# Designing a minibinder against Myxococcales YbeY

This site on the endoribonuclease YbeY from Myxococcales mixes acidic side chains, histidines, exposed hydrophobic residues and open backbone. A binder has to cover the greasy parts without leaving polar groups stranded. All structures and outcomes here come from computation, not from an assay.

Target: MTPRIDLAVERTGVLTPARVRALARRVRKAARAMGCIPEEIDGIELRIVDDPRMQELKAAHLGVAEATDVLAFPAGDALPGEEAPGLGEVVLNRDAVARQAVRPGPDGWLDEATSLAIHGVAHLMGHDHHPRQAARRMLACERRGSRAVGLPCVRPYGGQ

Starting 90-residue binder: MFFGERRFVKRVVRNIERRFKNVDNPELRELLEELKNEDNSPERLLSLLEKLADVLEKEVPGERSKKLAEAIRKRVEKFKAGEAVHFSRR

Modelled complex:
């Protein structure tokens, strides 16, 4: 699992290869704490995009041309005879991460990016926050991942 | 660029090439090659997947091809309904 960085994001030079590797290590560690097995973790694809690209992806898949902070594309059920299909893809919006980061600087960005990636991984695992009981399970899952990497306690979900 | 439909297509192609490698069907081969085209839009990928499911069910004998066709159709419907993607609202 090597994070994929969109060319437009890469050209800015803001995300160094070392920072990208640090994000990947934290997401892997969080996913293990969330209950993912090694094969599932290897099957997580992480992608970093910007506002324009996120707007395109959301329009193409949800019919709404707006930028958001994270998208999750679960792999879904295994195909007949398929072993370990992986969990799917998480797409992070670099720009939304920067706007939402609580702490300034690269470490604050990394913390927020990791928090959003944990949210995306929870969706890849099949969690949802619609029914109240499902939301409690998803929140507990995210909190486990966040604790494992030293992030603040995840807040309960708000409106949809 | 990479997205959920493209990831699913790769899984389907690998599955067919592994499990149905002895099937000699020109239309099946042609669809697999078209699915591998990196320039396909999400909409075109879904259309090609629907055609692929039809070919598997109608022209490839056996229960294995029917089960795969059913799985492909089920996933395509999820994509069309917007149920194969989640977005964050924190």
């Amino acid at each position: 699992m090597t994070p994929r960085i969109d060319l437009a994001v890469e050209r800015t030079g803001v995300l160094t290869p070392a920072r990208v590797r640090a994000l990947a290590r934290r997401v892997r560690k969080a996913a293990r704490a969330m209950g993912c097995i090694p094969e599932e973790i290897d099957g997580i694809e992480l992608r970093i995009v910007d506002d324009p690209r996120m707007q395109e992806l959301k329009a193409a898949h949800l019919g709404v041309a707006e930028a958001t902070d994270v998208l999750a594309f679960p792999a879904g059920d295994a195909l007949p005879g398929e072993e370990a299909p992986g969990l799917g893809e998480v797409v992070l919006n670099r720009d939304a991460v920067a706007r939402q980061a609580v702490r300034p600087g690269p470490d604050g960005w990394l913390d927020e990016a990791t928090s959003l990636a944990i949210h995306g991984v929870a969706h890849l695992m099949g969690h949802d926050h619609h029914p109240r009981q499902a939301a409690r399970r998803m929140l507990a899952c995210e909190r486990r991942g966040s604790r494992a990497v030293g992030l603040p306690c995840v807040r309960p979900y708000g409106g949809q | 660029m990479f997205f959920g439909e493209r990831r699913f297509v790769k899984r389907v192609v690998r599955n067919i090439e592994r499990r149905f490698k002895n099937v000699d069907n020109p239309e099946l081969r042609e669809l697999l090659e078209e699915l591998k085209n990196e320039d396909n839009s999400p909409e075109r990928l879904l259309s090609l997947l629907e055609k692929l499911a039809d070919v598997l069910e109608k022209e490839v004998p056996g229960e294995r091809s029917k089960k795969l066709a059913e799985a492909i159709r089920k996933r395509v419907e999820k994509f069309k309904a917007g149920e194969a993607v989640h977005f964050s609202r924190r």

Replacements are always in the binder, and residues on YbeY are marked "target".

## 1. M1F+E5L+V12E+R75A

M1 and V12 graze target R53 and L79, respectively. E5 hydrogen-bonds to target H61, and R75 to the backbone of target P74 and A75.

This variant should bind far less tightly than the starting design. No reliable pose emerges, so any explanation is tentative, but losing hydrogen bonds while putting a charge beside a leucine could be costly.

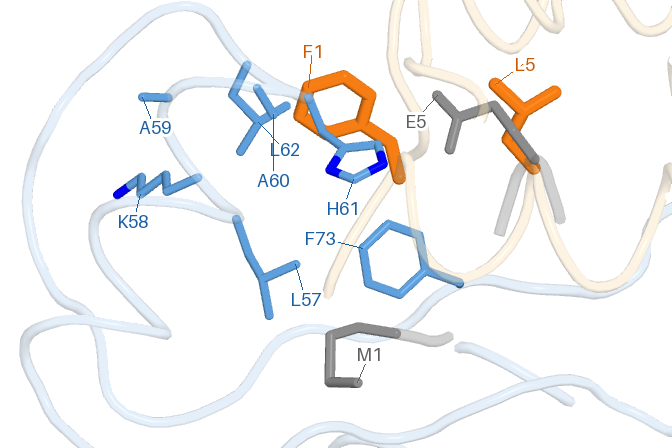
M1F and E5L, overlaid on the earlier pose near target L57, H61 and F73, with old side chains gray, new ones orange and target residues blue. These views use one predicted model apiece and draw its polar contacts as dashes; the text follows the consensus of the predictions, so the two can differ.

## 2. R7N+H86Y+F87D+R90Q

R7, in helix 1, salt-bridges target E45. In the tail, H86 pairs with target A72 backbone and lies against target P74 and H123, F87 contacts target L62, and R90 reaches target S115 and L116.

Given these replacements, the model expects improved binding, and all four are carried forward. Y86 keeps the histidine's contacts, N7 hydrogen-bonds to target E89, and Q90 makes little contact. D87 salt-bridges target K58 and hydrogen-bonds to target T68. That pairing may outweigh repulsion from nearby target D69, though its contribution isn't isolated.

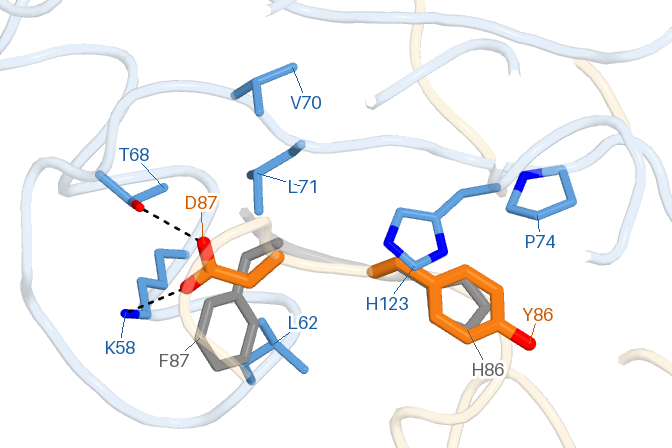
F87D and H86Y among target K58, T68, P74 and H123.

## 3. F2I+G4L+R19L+Y86R

F2 has no stable partner, G4 skims target F73 and E89, R19 hydrogen-bonds to target P80 backbone, and Y86 rests on target P74 and H123.

Predicted affinity declines relative to mutant 2. I2 and L4 add little, L19 loses the hydrogen bond, and R86 gives up target P74. A flat ring may fit that proline better than a flexible, charged chain.

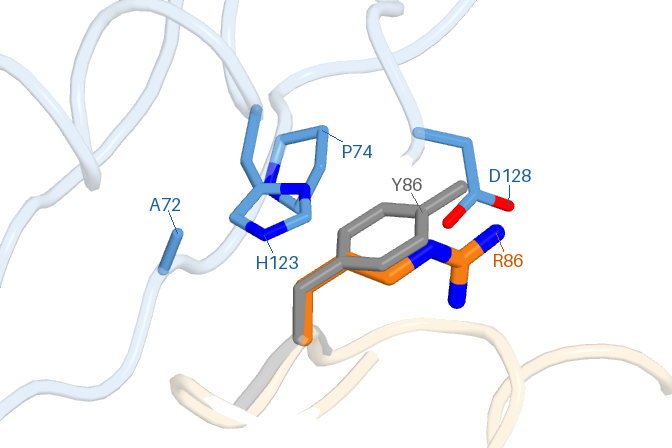
Y86R beside target A72, P74 and H123.

## 4. E5I+N15T+P42F+L68F

E5 hydrogen-bonds to target H61, and N15 to target P80 backbone. P42 in helix 3 has no lasting contact, while L68 in helix 4 only brushes target L79 and P80.

With these engineered in, the target should find a tighter partner, making this the best design so far. F42 covers target A60 and H61, and F68 settles onto target L79 and P80. I5 bonds to target H61 through its backbone, and T15 meets target E82. Extra nonpolar burial by the rings is a plausible cause.

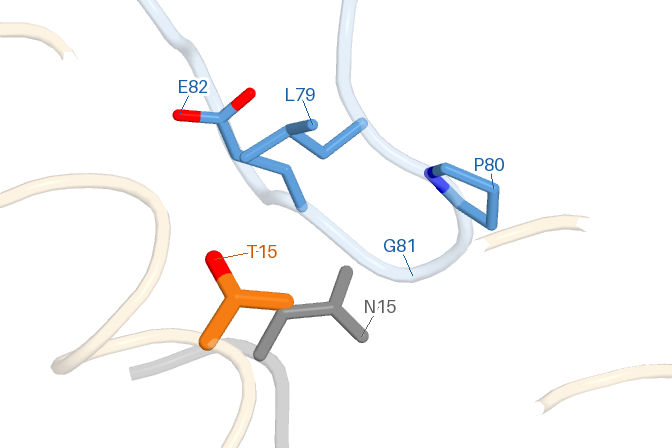
N15T alongside target L79, P80, G81 and E82.

## 5. N7R+K10R+K67R

N7 lies against target E89, K10 has no regular partner, and K67 is marginally in touch with target P80.

This variant should bind much less tightly than mutant 4. Both R7 and R10 salt-bridge target E45, and R67 remains peripheral. The backbone bonds from G4 to target E89 and from I5 to target H61 disappear, but the contacts don't clearly explain so large a drop.

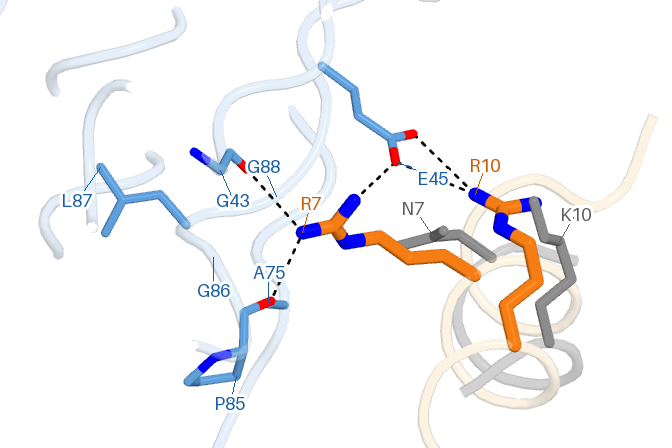
N7R and K10R near target G43, E45 and P85.

## 6. G4E+R11G+A84G+Y86S

G4 backbone bonds to target E89. R11 salt-bridges target E82 and hydrogen-bonds to target A75 and D77 backbone. A84 grazes target A72 through P74, and Y86 covers target P74 and H123.

The model expects greatly diminished binding and finds no dependable pose. Stripping large side chains from both helix 1 and the tail probably removes too much support, and glycine may also loosen the helix.

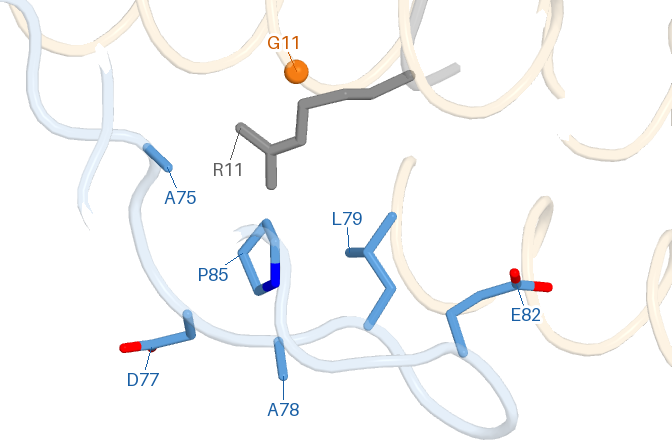
R11G near target A75, D77 and E82.

## 7. K67A+F68M+R75A+D87N

K67 brushes target P80, F68 covers target L79 and P80, and R75 bonds to target P74 backbone. D87 pairs with target K58 and T68.

Predicted affinity falls sharply. A67 and M68 both contact target P80, but A75 has no consistent partner, and neutral N87 makes only a backbone bond to target H119. The lost salt bridge and arginine hydrogen bond are the likely suspects.

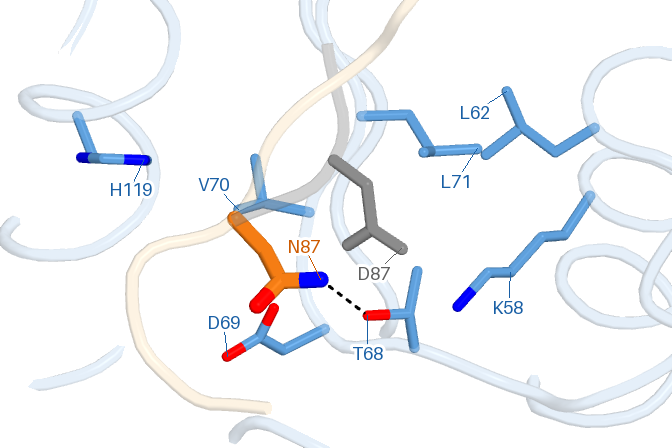
D87N with target K58, T68 and H119.

## 8. V12F+V85A+S88R

V12 contacts target L79, V85 nestles among target L62, L71 and F73, and S88 hydrogen-bonds to target D69.

The target should find this a far looser partner. F12 keeps its leucine contact, and R88 salt-bridges target D69, but A85 no longer reaches target L71. Underfilling that hydrophobic patch may matter, as may R11 losing its bond to target D77.

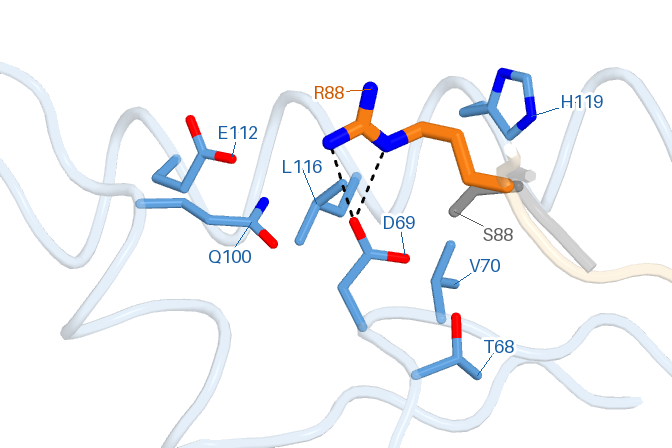
S88R among target D69, V70, L116 and H119.

## 9. F2Y+T15R+G82S+Y86L

F2 skims target E89, T15 touches target E82, G82 sits near target H61 and L62, and Y86 lies on target P74 and H123.

This variant should bind far more weakly than mutant 4. Yet Y2 hydrogen-bonds to target E56, R15 to target G81 and S82 to target H61, while L86 keeps the tyrosine's partners. I5 and R19 lose hydrogen bonds, but the contacts leave the size of the decline unexplained.

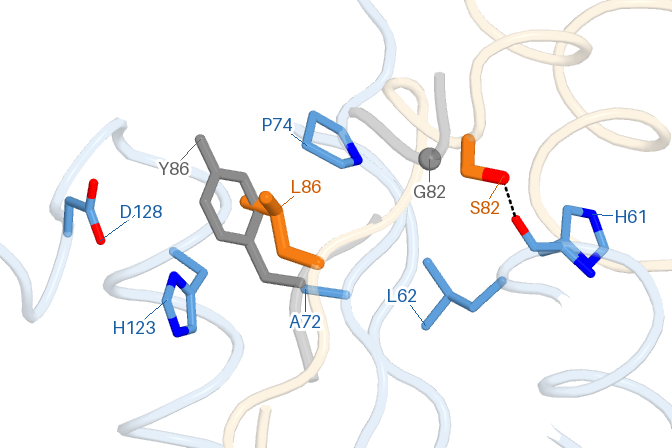
Y86L and G82S with target H61, L62, P74 and H123.

## 10. T15N+F42P+D87F+Q90R

These all restore starting residues. T15 touches target E82, F42 covers target A60 and H61, D87 salt-bridges target K58, and Q90 backbone bonds to target H129.

The model expects diminished binding. N15 hydrogen-bonds to target E82 and R90 pairs with target E112, but P42 reaches only target A60 and F87 only target L62. This fits a preference for a ring at 42 or an acid at 87, without separating them.

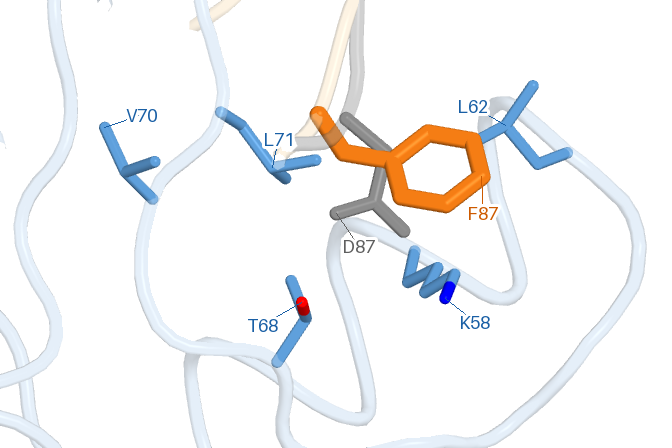
D87F near target K58, L62 and T68.

## 11. M1I+R11A+F68Q+R75K

M1 grazes target R53 and E56. R11 grips target A75, D77 and E82, F68 covers target L79 and P80, and R75 bonds to target P74 backbone.

Predicted affinity drops steeply. I1 stays marginal, Q68 bonds to target P80 but leaves target L79, and K75 shifts to target A75 backbone. A11 scarcely reaches the target, suggesting that this loop needs a larger side chain to hold it.

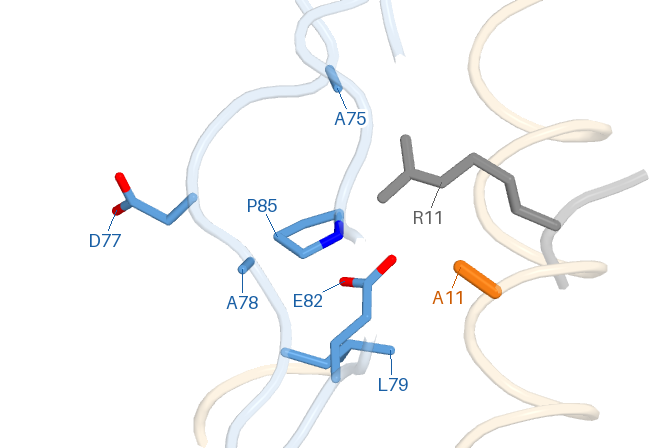
R11A facing target A75, D77, L79 and E82.

## 12. F2N+K10R+R19E+R89N

F2 skims target E89, K10 lacks a stable partner, R19 bonds to target G81 and E83, and R89 brushes target T68 and Q100.

The target should find this an essentially unchanged partner, so mutant 4 stays. R10 gains a salt bridge to target E45, E19 loses the arginine's polar contacts, and N2 and N89 remain peripheral. These exposed charge pairs may be worth little, or may cancel.

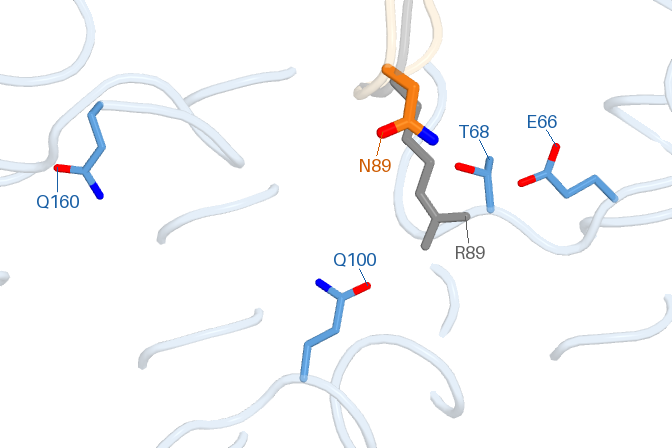
R89N near target E66, T68 and Q100.

## 13. F2N+N7R+K67R

F2 and N7 both sit by target E89, and K67 grazes target P80.

This variant should bind much less tightly than mutant 4. N2 hydrogen-bonds to target H61 and R7 salt-bridges target E45, while G4 and I5 lose their backbone bonds. Mutant 5 shares those losses, along with N7R and K67R, so either replacement or their combination could be responsible.

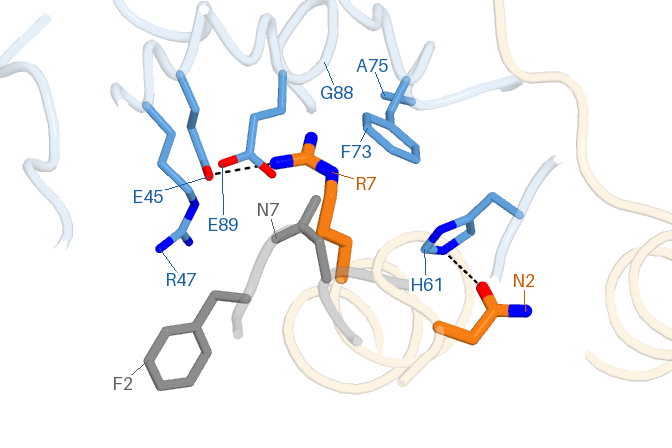
N7R and F2N with target E45, H61 and E89.

## 14. R6G+N7R+T15A

R6 has no persistent contact, N7 leans on target E89, and T15 on target E82.

The model expects improved binding, and this becomes the best design so far. G6 stays out of contact, and A15 only grazes target L79. R7 salt-bridges target E45 and bonds to target P85 backbone, while F2 now lies on target E56 and L57. Glycine may let the N-terminus settle better. N7R is evidently not harmful in every context, which shifts suspicion toward K67R in mutants 5 and 13.

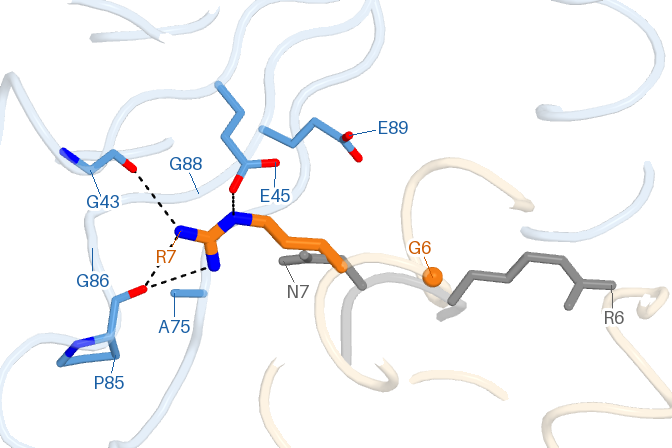
N7R and R6G near target E45, P85 and G88.

## 15. R7Y+R11Y+A71I

R7 and R11 salt-bridge target E45 and E82, respectively, and bond to nearby target backbone. A71 touches target P80.

Predicted affinity holds steady against mutant 14, which is retained. Y7 bonds to target G43 backbone, Y11 to target L79 and E83 backbone, and I71 adds contact with target L79. K10 takes over the salt bridge to target E45. Tyrosine's reach and hydrogen bonding may stand in for arginine's.

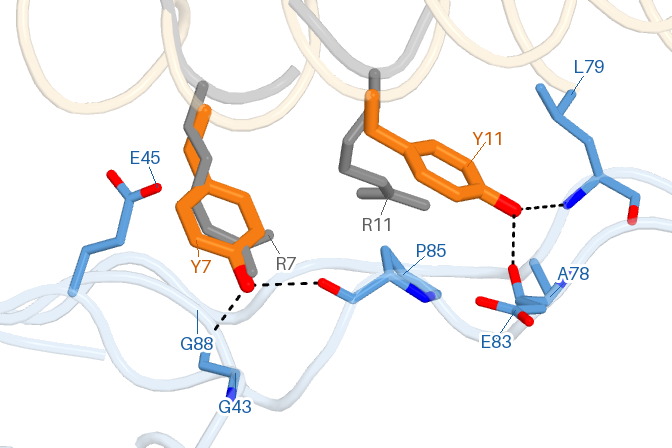
R7Y and R11Y among target G43, E45, L79 and E83.

## What this target wants

The overall best is mutant 14, predicted to bind far better than the start, with a confidently modelled interface.

Final sequence: MFFGIGRFVKRVVRAIERRFKNVDNPELRELLEELKNEDNSFERLLSLLEKLADVLEKEVPGERSKKFAEAIRKRVEKFKAGEAVYDSRQ

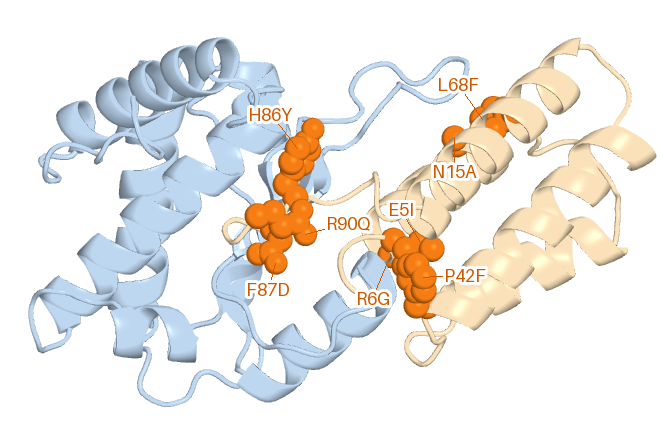
The final complex, target pale blue and binder pale orange, with side chains that differ from the start as orange spheres.

Since the replacements come in groups, each preference is an inference. In the tail, the predictions favor backbone pairing with target V70 and A72, valine at 85 for the hydrophobic patch, an aromatic at 86 over target P74 and H123, and aspartate at 87 facing target K58.

Along the target loop from P74 to E82, they favor a large hydrogen-bonding side chain at 11, arginine at 75, and nonpolar cover for target L79 and P80 from positions 8, 12, 68 and 71. Arginine at 7 can pair with target E45, and phenylalanines at 2, 3 and 42 suit the surface around target L57, A60 and H61.

The predictions argue against shrinking 11, 75, 85 or 86, removing the acid at 87, and possibly putting arginine at 67. An added salt bridge alone is no reason to expect tighter binding.